# Substitutions in a nanobody against an unannotated Actinomycetota protein

The target is an unannotated protein from an Actinomycetota bacterium, possibly a single domain of it.

Target sequence: MRFGCDGRDAATIYFDLHQRTLRHELYFLPAPEDQARKAELAIWVLQRNHDLYGTRFSMGPEGDIYLTGRLALEHLTVGELDRIIGVLYEVVERWFGAAVKIAYGPRT

Starting nanobody, numbered sequentially along the chain: QVQLQESGGGLVQPGGSLRLSCTASESLSSIDLMGWYRQISGKERELVARIFIDDGGTDYSDSVKGRFTITRDNTKNTVYLQMNSLKRGDTAVYYCNALLLRGINLLNIWGQGTQVTVSS

All structures and outcomes here are computed predictions about the binding interface, not measurements.

## 1. What does D to W at position 32 of the nanobody do?

The mutant ranks about level with the parent sequence, the best design so far, and is set aside. In CDR1, D32 only grazes the target's F96, whereas tryptophan rests against both F96 and G97. An aromatic ring suits this nonpolar patch, but the added contact brings no clear gain.

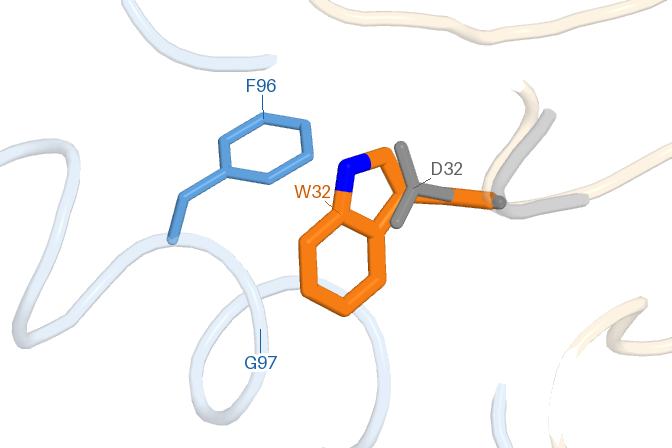
D to W at position 32 beside target F96 and G97, with the old side chain gray, the new one orange and target residues blue. Each close-up shows one of several predicted models, with close polar atoms joined by dashes; the text goes by what most predictions agree on, which may be fewer bonds.

## 2. What about L to E at position 101, I to V at 104 and N to V at 105?

Predicted binding is weaker, so the parent sequence stays. In CDR3, E101 still meets the target's V92 and F96, but brings a charge to a greasy surface. V104 trades target V92 for L88, and V105 loses the hydrogen bond to target T12. The misplaced charge is a plausible cause, though no substitution is tested alone.

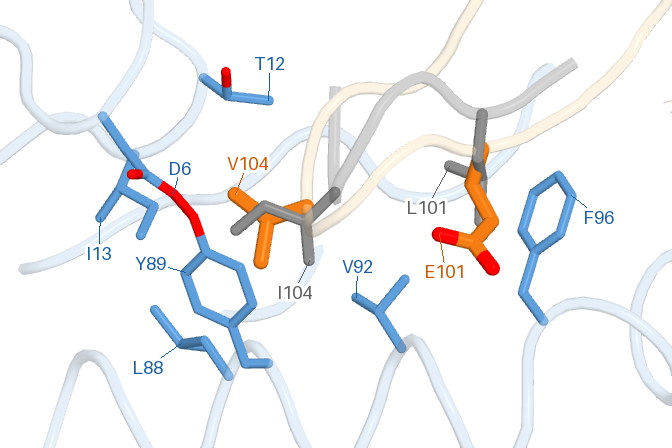
L to E at position 101 and I to V at 104, with target I13, L88, Y89, V92 and F96.

## 3. How does F to L at position 52 fare?

This mutant ranks higher and becomes the parent sequence. In CDR2, phenylalanine lies against the target's V100, K101, Y104 and G105, while leucine keeps only G105. Lost contacts do not explain a gain; perhaps the smaller side chain lets the surrounding interface settle more comfortably.

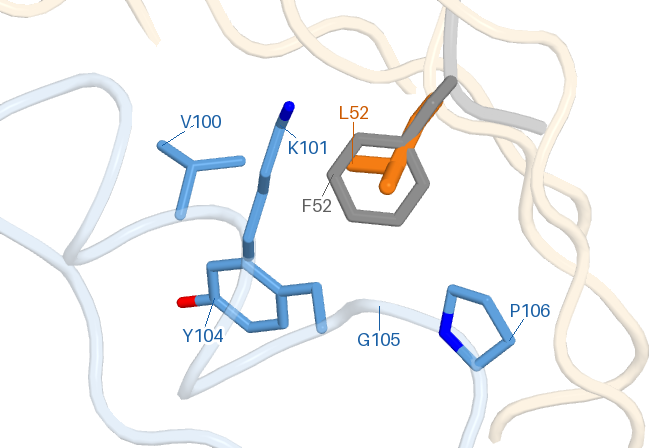
F to L at position 52, with target V100, K101, Y104, G105 and P106.

## 4. What follows from T to D at position 58?

The predicted effect is strongly negative, and the substitution is dropped. T58 in CDR2 merely brushes the target's P106, and aspartate finds no stable partner. The nanobody shifts, and target E33 loses its salt bridge with binder R50 and its hydrogen bond with binder Y37. An extra negative charge may upset this nearby polar network.

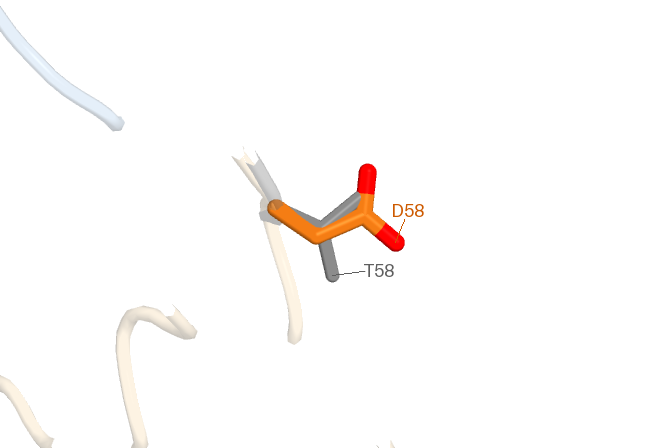
T to D at position 58, with the old binder laid onto the new pose and no target residue near enough to draw.

## 5. What happens with L to A at position 106?

The mutant ranks far worse and is discarded. L106 in CDR3 nestles among the target's Y27, L29, P30 and F96, and with alanine no reliable binding arrangement is predicted. In this parent sequence, the leucine's nonpolar bulk seems to anchor the loop.

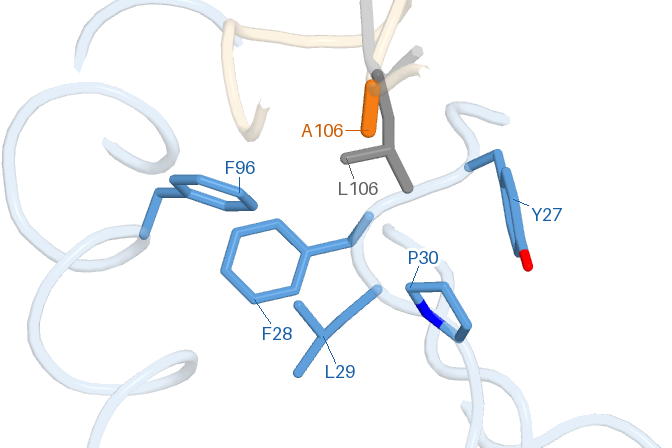
L to A at position 106, laid onto the earlier design's pose, with target Y27, L29, P30 and F96.

## 6. And L to Y at position 52?

Predicted binding is much weaker, so leucine remains. Tyrosine gives up the target's G105 and reaches V100, K101 and P106 instead. Both aromatic residues tried here touch more of the target yet rank below leucine, suggesting that a ring fits poorly.

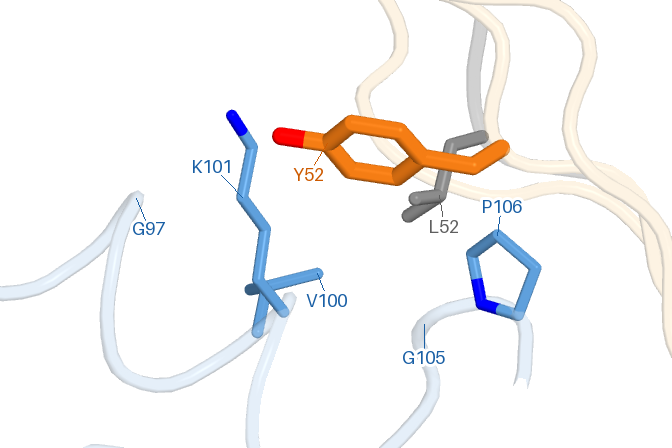
L to Y at position 52, with target V100, K101, G105 and P106.

## 7. What comes of N to A at position 105?

The ranking is essentially unchanged, as is the parent sequence. In the parent's model, N105 now only skims the target's A10, A11 and T12, and alanine sits against T12. The asparagine's amide apparently contributes little here.

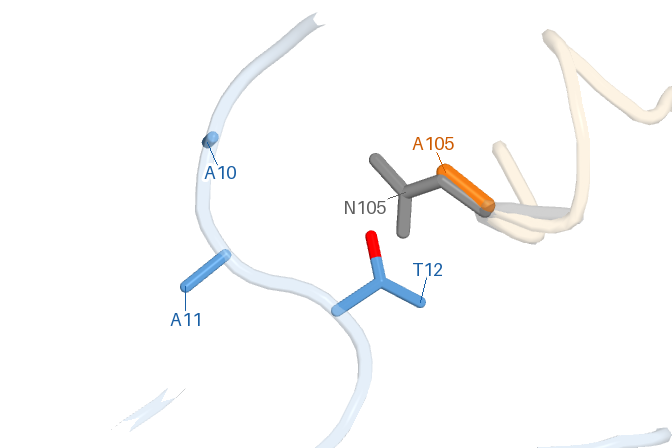
N to A at position 105, with target A10, A11 and T12.

## 8. How does the interface respond to R to K at position 50?

The mutant ranks far lower and is not kept. R50 in CDR2 forms a salt bridge with the target's E33 and leans on Y104, despite the like charge of target R37 nearby. Lysine touches P30 and Y104 but loses the bridge. The nanobody moves, also breaking the links from its Y37 to E33 and from its D59 to R37. Arginine's reach and flat, hydrogen-bonding tip probably matter beyond its charge.

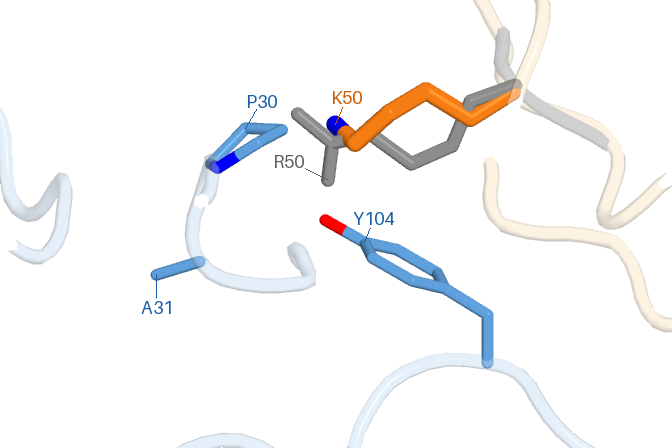
R to K at position 50, with the old binder laid onto the new pose, beside target P30, A31 and Y104.

## 9. What about L to F at position 52, N to I at 105 and L to P at 106?

Together they have a large negative predicted effect, and none is retained. The model cannot place the nanobody with confidence. Phenylalanine undoes an earlier gain, while proline removes both the leucine that meets target Y27, L29, P30 and F96 and a backbone hydrogen-bond donor. The blame cannot be apportioned.

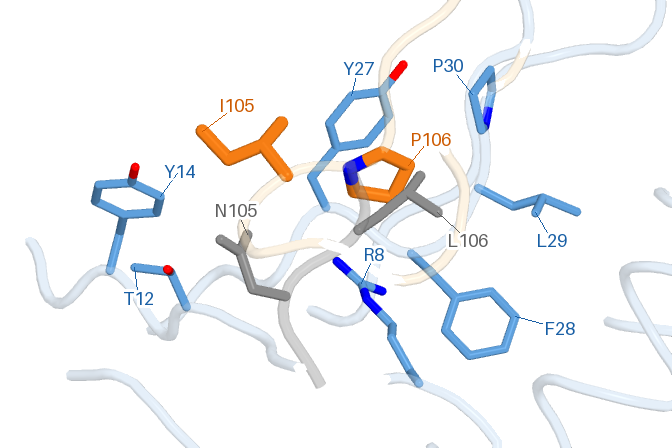
L to P at position 106 and N to I at 105, with target T12, Y27, L29 and P30.

## 10. What about D to W at position 32, N to S at 105 and L to A at 106?

Predicted binding is stronger, and all three enter the parent sequence. W32 covers the target's F96 and G97. S105 touches target T12 and hydrogen-bonds to the backbone of Y27, while A106 lies against that same strand residue and pairs with it backbone to backbone. The binder's L99, I104 and N108 also gain contacts with target F96, L88 and P30, respectively.

Alanine at 106 ranked far worse alone, so context matters. Small side chains may let CDR3 approach the strand, exchanging side-chain packing for backbone bonding, but the credit belongs to the combination.

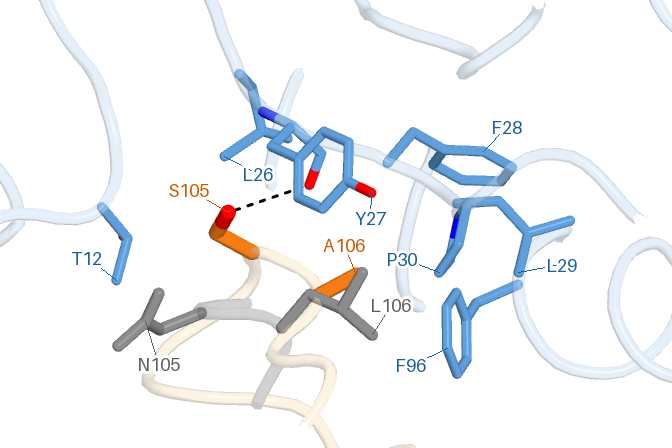
L to A at position 106 and N to S at 105, with target T12, Y27, L29, P30 and F96.

## 11. Where does S to L at position 105 lead?

It leads to a lower ranking, and serine stays. Leucine still touches the target's T12 but cannot make serine's hydrogen bond to Y27, and the binder's A106 loses its hold on Y27 too. This suggests that the small polar residue helps seat the loop against the strand.

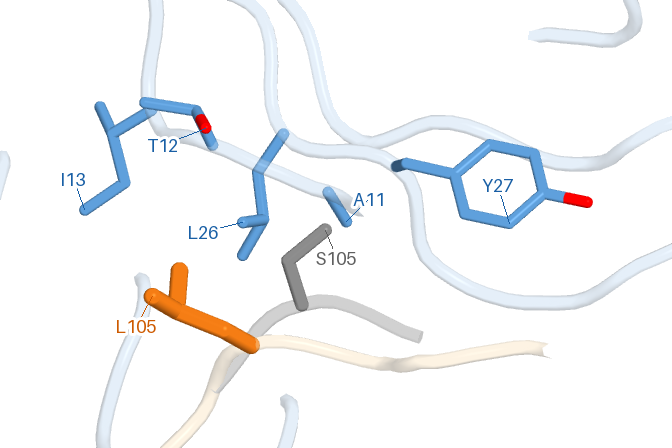
S to L at position 105, with target T12, L26 and Y27.

## 12. What is the effect of R to K at position 102?

The predicted effect is neutral, and the parent sequence stands. Either side chain at this CDR3 position makes only glancing contact with the target's T12. Unlike at position 50, there is no salt bridge to the target to lose.

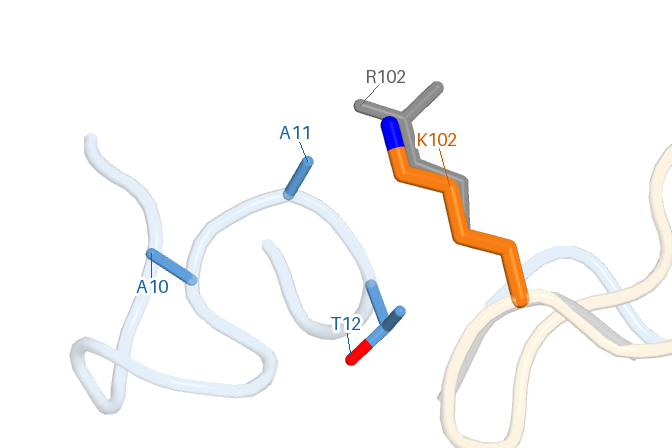
R to K at position 102, with target A10, A11 and T12.

## 13. How does L to W at position 99 turn out?

The mutant ranks much worse and is left behind. L99 in CDR3 fits among the target's P30, F96 and Y104, whereas tryptophan lies against Y27 and P30. The nanobody is displaced, and its Y37 and R50 lose their bonds to target E33. The large ring probably cannot fit where leucine does.

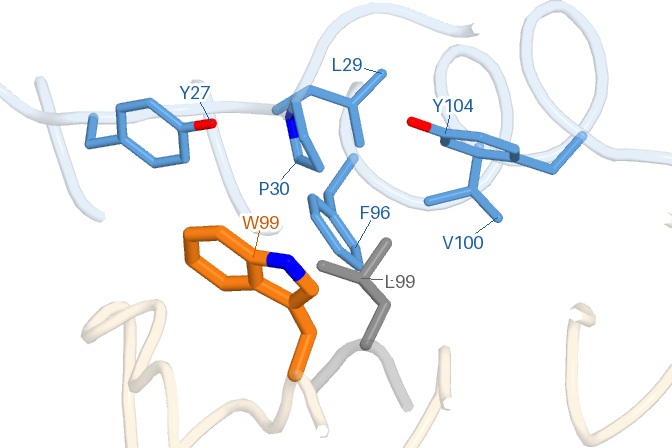
L to W at position 99, with target Y27, P30, F96 and Y104.

## 14. What does N to V at position 108 bring?

The predicted effect is positive, making this mutant the parent sequence. Both CDR3 side chains touch the target's P30, so no new partner explains the gain. Valine's nonpolar surface likely suits the proline ring better than an amide does.

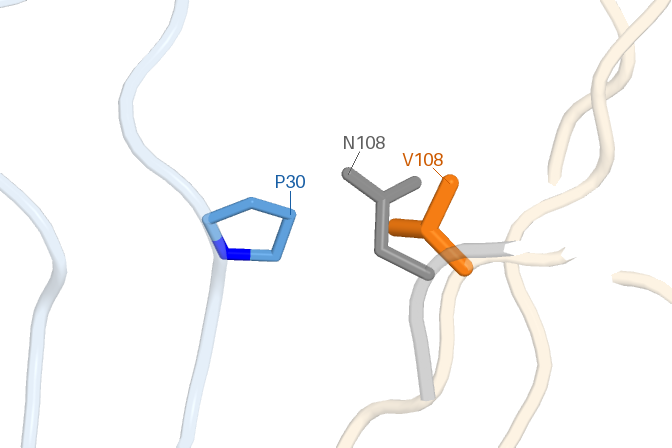
N to V at position 108, with target P30.

## 15. And W to Y at position 32?

Predicted binding is about the same, and tryptophan is retained. Tyrosine keeps the target's F96 and G97 and adds V100, while the binder's L99 and A106 pick up further contacts. Either aromatic ring appears adequate on this helix.

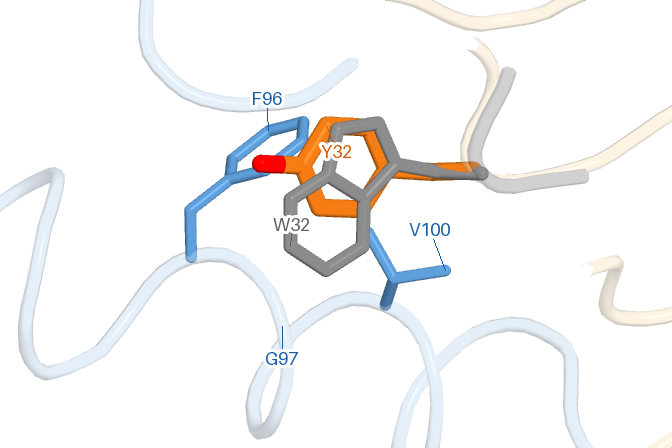
W to Y at position 32, with target F96, G97 and V100.

## 16. What happens with T to V at position 58?

The mutant ranks alongside the parent sequence, which carries on. Valine, like threonine, scarcely reaches the target's P106. The hydroxyl thus seems dispensable, and aspartate's earlier penalty more likely came from its charge or unbranched shape.

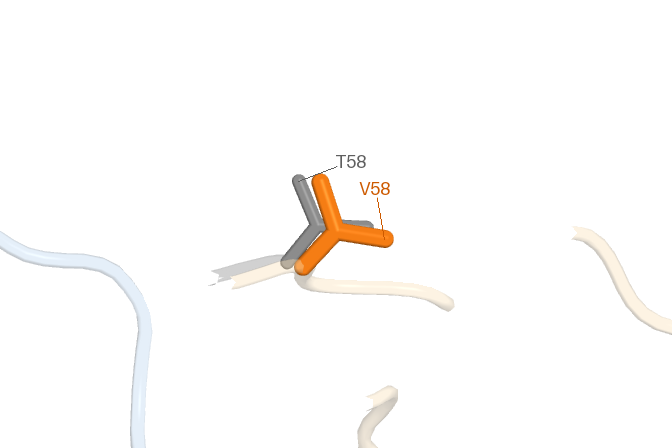
T to V at position 58, with no target residue near enough to draw.

## 17. What about R to W at position 50, D to Y at 54 and T to W at 58?

Predicted binding is far weaker, and all three are dropped. No dependable arrangement of the complex emerges. These CDR2 substitutions remove R50's salt bridge to target E33, its hydrogen bond to the backbone of target Y104, and D54's salt bridge to target K101. Lost charge pairing and added bulk could both contribute.

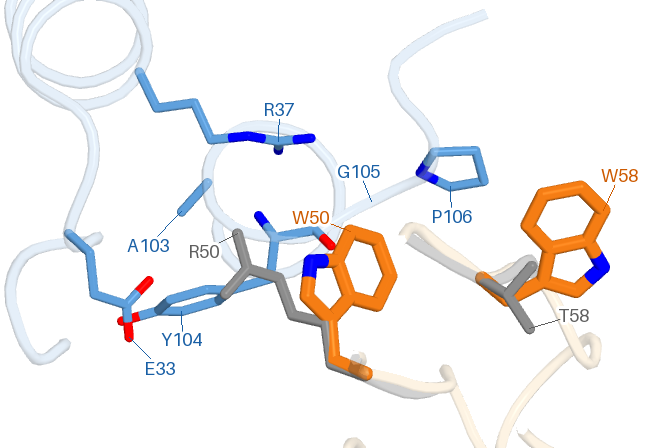
R to W at position 50 and T to W at 58, laid onto the earlier design's pose, with target E33, R37, Y104 and P106.

## 18. How does L to F at position 101 fare?

The mutant ranks far lower, so leucine stays. Phenylalanine meets the same target residues, V92 and F96, while the binder's R50 loses its hydrogen bond to the backbone of target Y104. The contacts hardly explain so large a drop, though the rigid ring may push the partners slightly out of alignment.

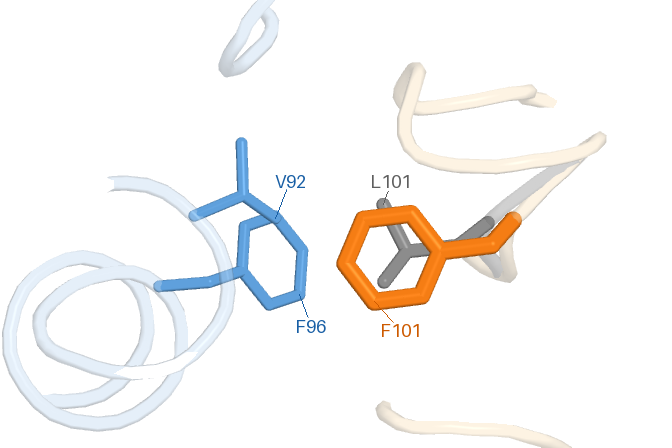
L to F at position 101, with target V92 and F96.

## What does this target want from a binder?

The best design is the mutant from step 14, which ranks far above the start and has a confidently predicted interface. It carries D to W at position 32, F to L at 52, N to S at 105, L to A at 106 and N to V at 108.

Final sequence: QVQLQESGGGLVQPGGSLRLSCTASESLSSIWLMGWYRQISGKERELVARILIDDGGTDYSDSVKGRFTITRDNTKNTVYLQMNSLKRGDTAVYYCNALLLRGISALVIWGQGTQVTVSS

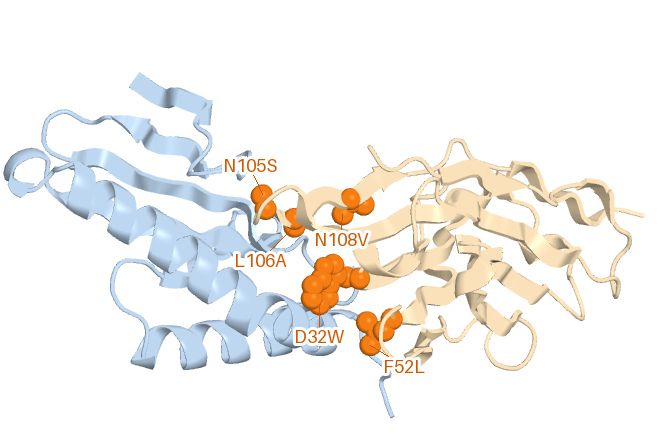
The final complex, with the target pale blue, the binder pale orange and side chains that differ from the start as orange spheres.

The predictions favor aliphatic side chains on the target's nonpolar surface: binder L99 against P30 and F96, L101 against V92 and F96, I104 among I13, L26, L88, Y89 and V92, and V108 on P30. They also favor leucine at 52 and accept either W or Y at 32. Binder S105 and A106, adopted together with W32, hydrogen-bond to the backbone of target Y27.

Among the polar contacts, the models favor arginine at 50, which joins the framework's Y37 in holding target E33. The binder's D54 and D55 pair with target K101, and its D59 with target R37, although these aspartates are not tested individually.

The predictions argue against aromatic rings at 52, 99 and 101, lysine at 50, aspartate at 58, leucine at 105 beside A106, and shortening L106 on its own. Conservative swaps at 58 and 102 change little. Overall, they favor close fit and preserved polar bonds over simply touching more of the target.